Client: What surface of the target does the binder cover?

Consultant: A largely hydrophobic, mostly helical face of an HNH domain-containing protein from Variovorax, with some loops and charged side chains. The binder is a 66-residue minibinder with three helices.

Client: Here is the target sequence: MWANLRLRSLRRAACREQGGLCYYCLRLMHGDCTAEHLQARRDGGRDTRENIVATHRLCNSRRHQLFPVEAPEPMAYAILIMLAELAGIDLEDLAQTRPRRISTGPMPS

And here is the starting binder: MEKSWRRDVIIELKKALKKILTSPEDPEITARLRELIRRVMTEEPDESMEDLEAVAAKLARRARRR

Predicted starting complex, target first:
Amino acid sequence: MWANLRLRSLRRAACREQGGLCYYCLRLMHGDCTAEHLQARRDGGRDTRENIVATHRLCNSRRHQLFPVEAPEPMAYAILIMLAELAGIDLEDLAQTRPRRISTGPMPS
Amino acid sequence: MEKSWRRDVIIELKKALKKILTSPEDPEITARLRELIRRVMTEEPDESMEDLEAVAAKLARRARRR
Repeated sequence: MWANLRLRSLRRAACREQGGLCYYCLRLMHGDCTAEHLQARRDGGRDTRENIVATHRLCNSRRHQLFPVEAPEPMAYAILIMLAELAGIDLEDLAQTRPRRISTGPMPS
Repeated sequence: MEKSWRRDVIIELKKALKKILTSPEDPEITARLRELIRRVMTEEPDESMEDLEAVAAKLARRARRR
């Protein structure tokens, strides 16, 4: 309960400090923002101003859609999508060319 | 890249890399980045992501010195 109020406050502060720009796409969020831990809680990340950024809800979902097994850390992912955008690369198209489980043969995991 | 990277670093990195990637006289760097991105998405994401980050950081440092 109280942790949710703290996270909401950190999200709002991050949104203000980011000038309303999404951490991932660097476009205005227009109130569509969610909190993202730079270091995940499972890895010891805490609810602090240094560890919380604001992202579009759909940009956060896109990260997991592009990497359904294990997504890169948020900063690494932000670099990836920024470079792909600048280089004119469609990441969803590339993700579709991934080997399917059947086509890659018997791999341990 | 360490966990001290912040959104302001990402914005500055984008500015620096935009200068480099919009320059037609440096197609080798663009080709290298395209290959790394392809590998991140299709083959070995962990290793290729680290290489991609290292290349981006190096290019951003060079762009700032210019």

Consultant: The structures and outcomes I describe come from a computational model, so they are plausible predictions that no experiment has checked. Each step is compared with the reference, meaning the best design so far.

Client: In your view, is the binder swap Glu53Leu a gain or a loss for binding?

Consultant: A predicted gain. In the third helix, Glu53 touches the target's Ala76. Leucine keeps that contact and reaches Ile79, which the binder's Ile10 now also meets. A nonpolar side chain probably suits this greasy patch better than a charge. This becomes the reference.

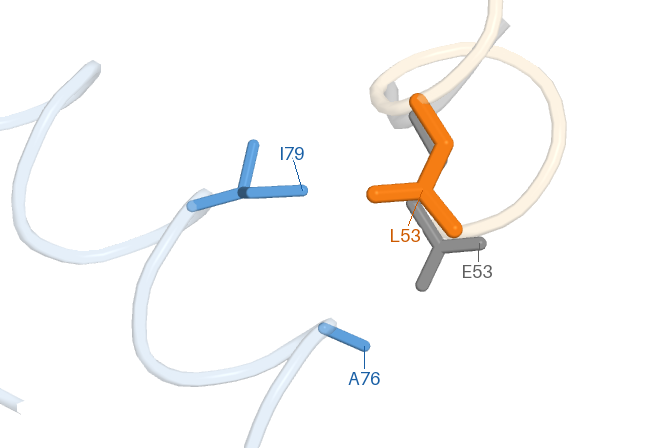
Glu53Leu beside target Ala76 and Ile79, with the old side chain gray, the new one orange and target residues blue. In every panel, a dashed line is a polar contact in that particular model; only those that persist from model to model count as bonds in the text.

Client: Does Leu52Gly raise, lower or preserve binding?

Consultant: It lowers predicted binding sharply. Leu52, also in the third helix, rests against the target's Leu80 and Leu83. With glycine, the model cannot place the binder reliably. Glycine removes the side chain and tends to loosen helices, and either could be responsible.

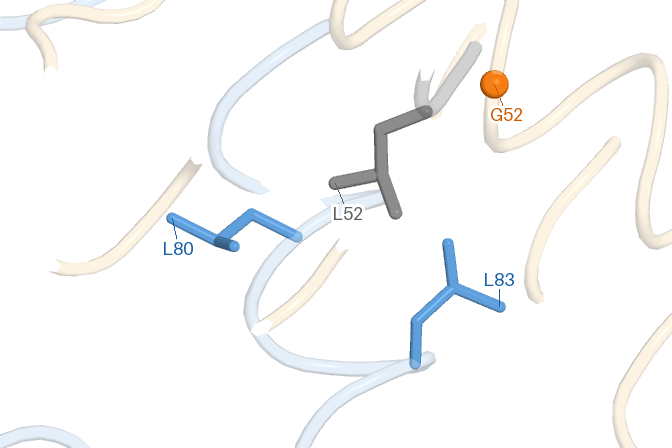
Leu52Gly laid onto the earlier design's pose, with target Leu80 and Leu83.

Client: What would you anticipate from Arg7Glu?

Consultant: A steep predicted decline. Arg7, in the first helix, lies against the target's Glu17 and Gln18. The swap puts a negative charge close to Glu17, so repulsion is the likely cause.

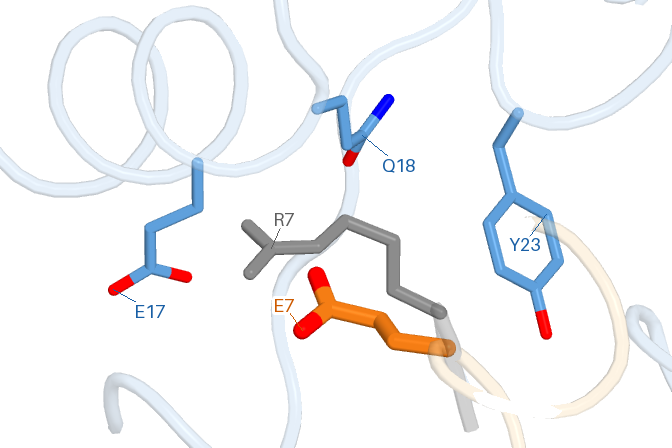
Arg7Glu with target Glu17, Gln18 and Tyr23.

Client: Is Leu33Val a gain or a loss?

Consultant: Seemingly a wash, as modelled. Leu33, in the second helix, contacts the target's Leu83. The shorter valine only grazes Leu83 and Ala87, and the binder's Ile10 slips off Ile79. Those contacts appear to matter little, and the reference keeps leucine.

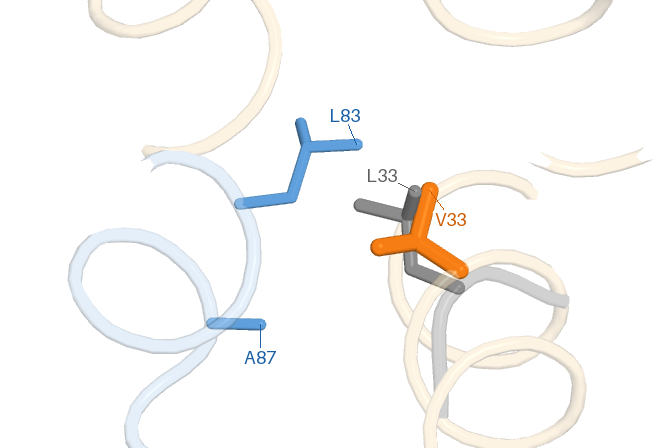
Leu33Val with target Leu83 and Ala87.

Client: Does Arg34Ile raise, lower or preserve binding?

Consultant: It is predicted to lower it greatly. From the second helix, Arg34 hydrogen-bonds to the backbone of the target's Ala87 and leans on Ala87 and Ile89. The variant has no dependable bound arrangement. Perhaps a stiff, branched side chain cannot replace arginine's flexible reach and polar tip.

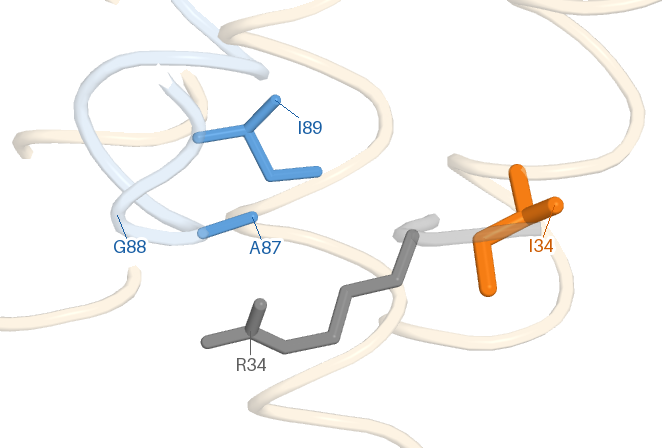
Arg34Ile laid onto the earlier design's pose, with target Ala87, Gly88 and Ile89.

Client: What would you expect from Met41Tyr?

Consultant: A large decline in computed binding. Met41, in the second helix, nestles among the target's Phe67, Leu91, Leu94 and Ala95, and makes a backbone hydrogen bond with Arg98. With tyrosine, the binder's placement becomes uncertain. I infer that this pocket accepts a pliable chain better than a rigid ring with a hydroxyl.

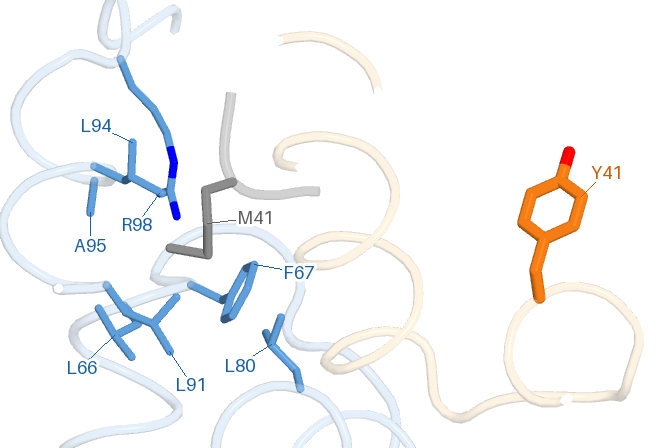
Met41Tyr laid onto the earlier design's pose, with target Leu66, Phe67, Leu80, Leu91, Leu94, Ala95 and Arg98.

Client: Are Trp5Tyr and Arg7Val together a gain or a loss?

Consultant: A gain, the model predicts. In the reference, Trp5 sits in the opening loop without a lasting target contact, whereas tyrosine touches the target's Glu17. Val7 gives up arginine's contact with Glu17, keeps Gln18 and adds Tyr23 and Leu26. The binder's Ile11 picks up Leu26, Lys14 trades Leu26 for Leu86, and Ile10 leaves Ile79.

Position 7 apparently needs no positive charge, and nonpolar packing may serve it well, but neither swap can take the credit alone. Both enter the reference.

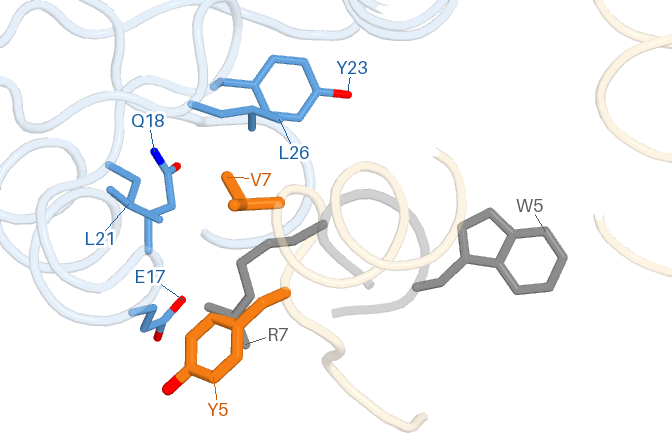
Trp5Tyr and Arg7Val with target Glu17, Gln18, Leu21, Tyr23 and Leu26.

Client: Does Val55Tyr raise, lower or preserve binding?

Consultant: It preserves predicted binding. Neither side chain at this third-helix position holds a contact with the target, which probably explains the indifference. The binder's neighboring Ala56 now touches the target's Leu83, without evident benefit. Valine stays.

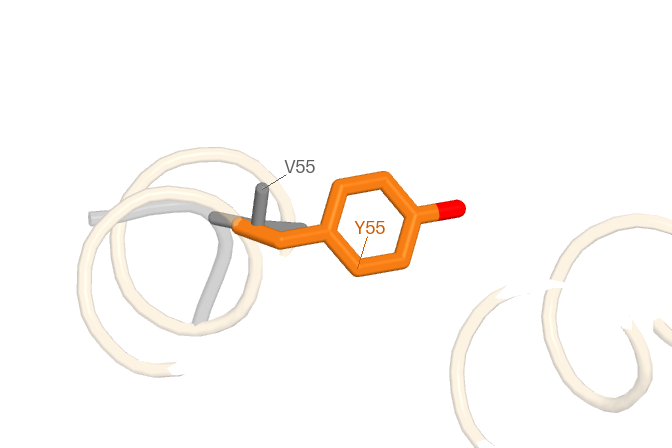
Val55Tyr, with no target residue close enough to be drawn.

Client: What would you anticipate from Ile11Phe with Ile37Leu?

Consultant: A predicted decline. In the first helix, Ile11 sits against the target's Leu26, which phenylalanine only brushes. In the second, leucine keeps Ile37's contacts with the target's Leu80, Ala84 and Ile89 but loses Leu83. The binder's Arg34 also loses its hydrogen bond to Ala87, while its Lys14 reaches Leu26 and its Ala56 reaches Leu83. A poorer fit at either swapped position could be the cause, and neither swap is kept.

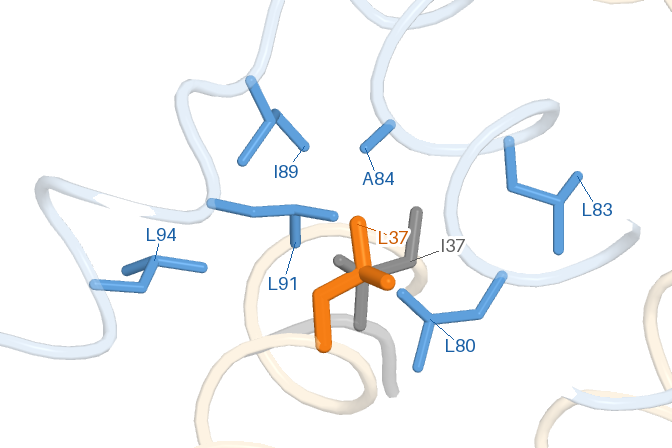
Ile37Leu with target Leu80, Leu83, Ala84, Ile89, Leu91 and Leu94.

Client: Is Ile11Val a gain or a loss?

Consultant: Seemingly neither, by prediction. Valine contacts the target's Leu26 just as isoleucine does, so the smaller branched side chain appears sufficient. The reference retains isoleucine.

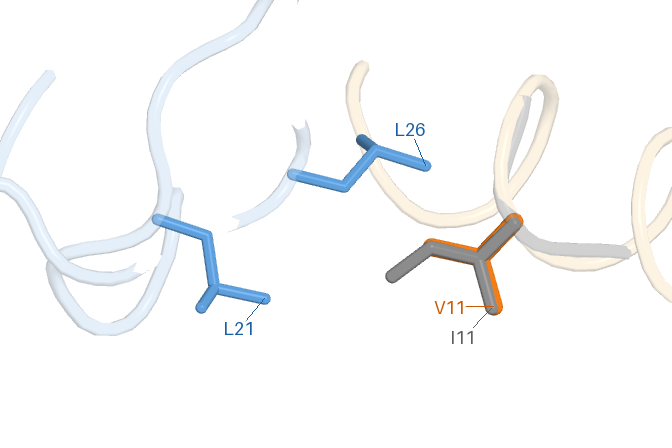
Ile11Val with target Leu21 and Leu26.

Client: Do Lys14Arg and Leu53Trp together raise, lower or preserve binding?

Consultant: They lower modelled binding by a wide margin. In the first helix, arginine keeps Lys14's salt bridge to the target's Glu85 and its contact with Met82, but loses Leu86. Trp53 keeps the target's Ile79 and exchanges Ala76 for Met75. The binder's Leu17 comes away from Met82 and its Val40 from Phe67, though its Arg6 gains a hydrogen bond to the backbone of the target's Ile52. The larger side chains may unsettle the packing, but I cannot separate their effects.

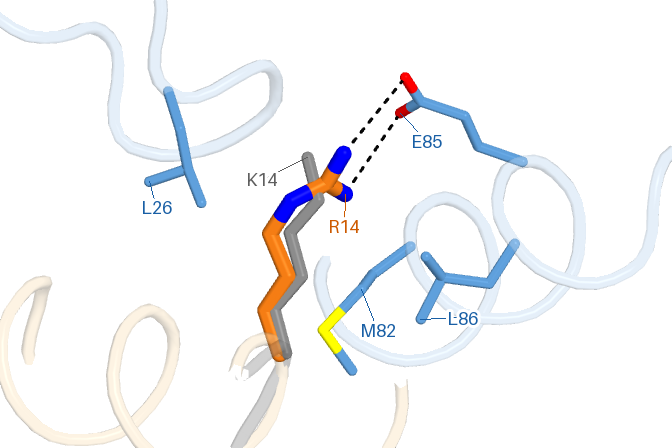
Lys14Arg with target Leu26, Met82, Glu85 and Leu86.

Client: What outcome would you expect from Val40Met?

Consultant: A severe predicted decline. Val40, in the second helix, touches the target's Phe67 and Leu80, while methionine keeps only Leu80. A longer side chain making less contact suggests that this space suits something compact.

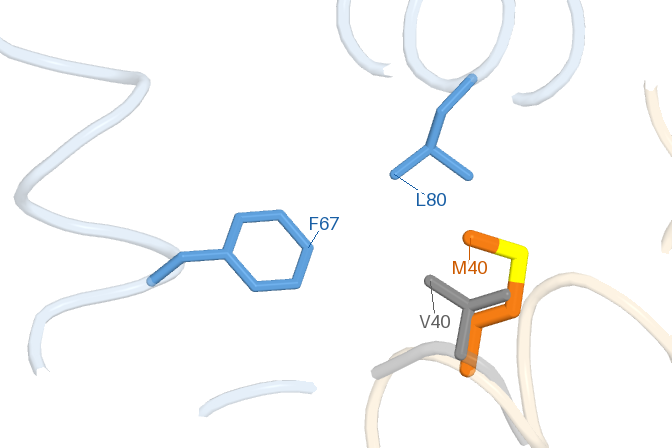
Val40Met with target Phe67 and Leu80.

Client: Is Ile10Leu a gain or a loss?

Consultant: A computed gain. Leucine keeps this first-helix position's contacts with the target's Tyr23 and Leu26 and adds Met82, which the binder's Leu17 lets go. The opening loop also engages: Ser4 meets the target's Leu38, and Tyr5 touches Ile79 and forms a backbone hydrogen bond with Tyr23. Moving the side chain's branch outward may seat this end of the binder better. Leu10 joins the reference.

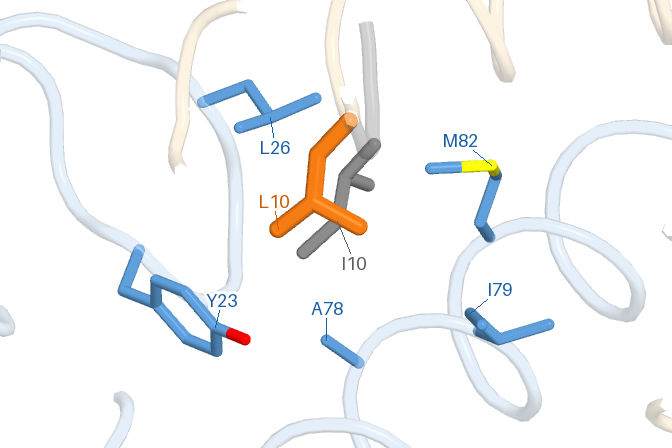
Ile10Leu with target Tyr23, Leu26, Ala78, Ile79 and Met82.

Client: Does Leu17Ile raise, lower or preserve binding?

Consultant: It is expected to preserve it. In the first helix, isoleucine keeps leucine's contact with the target's Leu83 and adds Leu86, while the binder's Arg38 reaches Leu94. The added contacts bring no clear advantage, so either shape seems acceptable. Leucine remains.

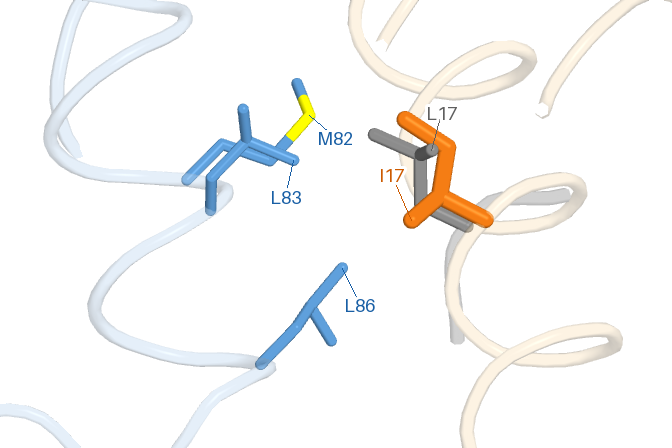
Leu17Ile with target Met82, Leu83 and Leu86.

Client: What would you anticipate from Ser4Asn with Leu13Met?

Consultant: Essentially no predicted change. In the loop, Asn4 touches the target's Leu38 as serine does. In the first helix, Met13 covers the target's Ile79 and Met82 as leucine does. Similar chemistry with the same partners probably accounts for this, and the reference stands.

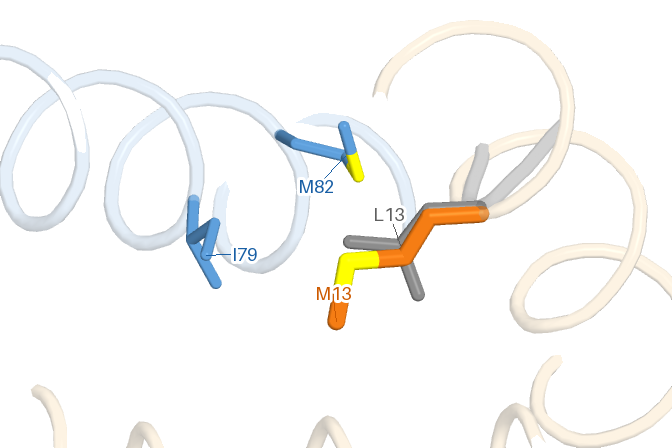
Leu13Met with target Ile79 and Met82.

Client: Are Arg34Ala and Val40Trp together a gain or a loss?

Consultant: A heavy predicted loss. In this reference, Arg34 simply rests on the target's Ile89, and alanine does too. Trp40 keeps Leu80 but, like methionine, loses Phe67. The binder's Met49 also leaves Leu80, while its Arg38 reaches Leu94. Excess bulk at position 40 is a reasonable suspect, though removing the arginine may contribute.

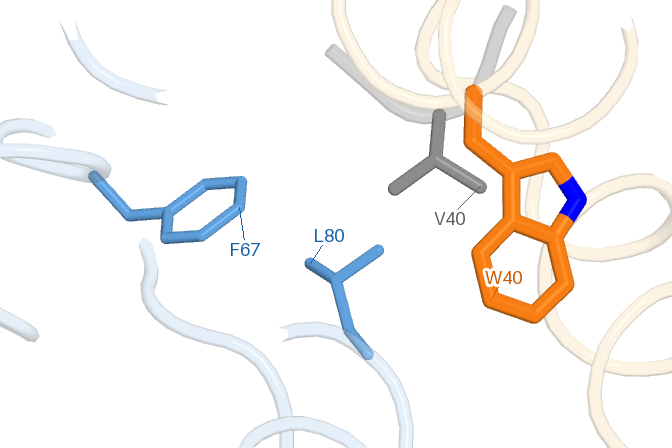
Val40Trp with target Phe67 and Leu80.

Client: Which design comes out best overall?

Consultant: The one carrying Trp5Tyr, Arg7Val, Ile10Leu and Glu53Leu. Its predicted binding is far better than the starting design's, and the model is confident of its interface.

Its sequence is: MEKSYRVDVLIELKKALKKILTSPEDPEITARLRELIRRVMTEEPDESMEDLLAVAAKLARRARRR

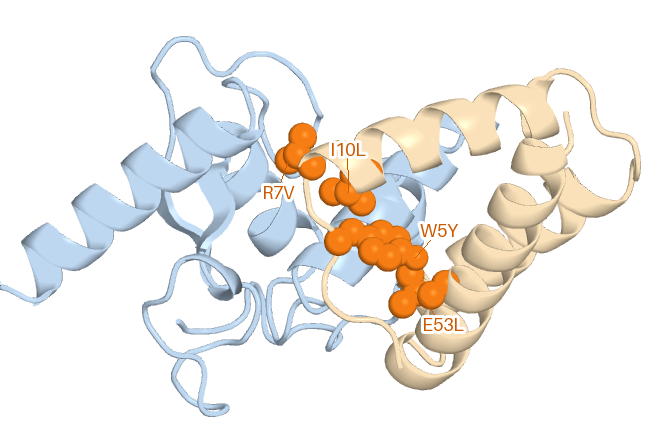
The whole final complex, with the target pale blue, the binder pale orange and side chains that differ from the start as orange spheres.

Client: What does this target want from a binder?

Consultant: The predictions favor broad, closely fitted nonpolar packing. That means binder Leu52 and Ile37 over the target's Leu80 and Leu83, compact Val40 against Phe67, flexible Met41 in the pocket by Leu91 and Leu94, and Leu53 over Ala76 and Ile79. Near the target's Tyr23 and Leu26, they favor binder Leu10 and the pairing of Tyr5 with Val7. Among the binder's charged residues, they support keeping Arg34 beside the target's Ile89 and Lys14 paired with Glu85, although the lysine is never changed alone.

Binder positions 4, 11, 13, 17 and 33 appear to tolerate the conservative swaps tried, and position 55 even accepts a ring. The predictions argue against a negative charge at 7, isoleucine at 34, larger side chains at 40, tyrosine at 41 and glycine at 52.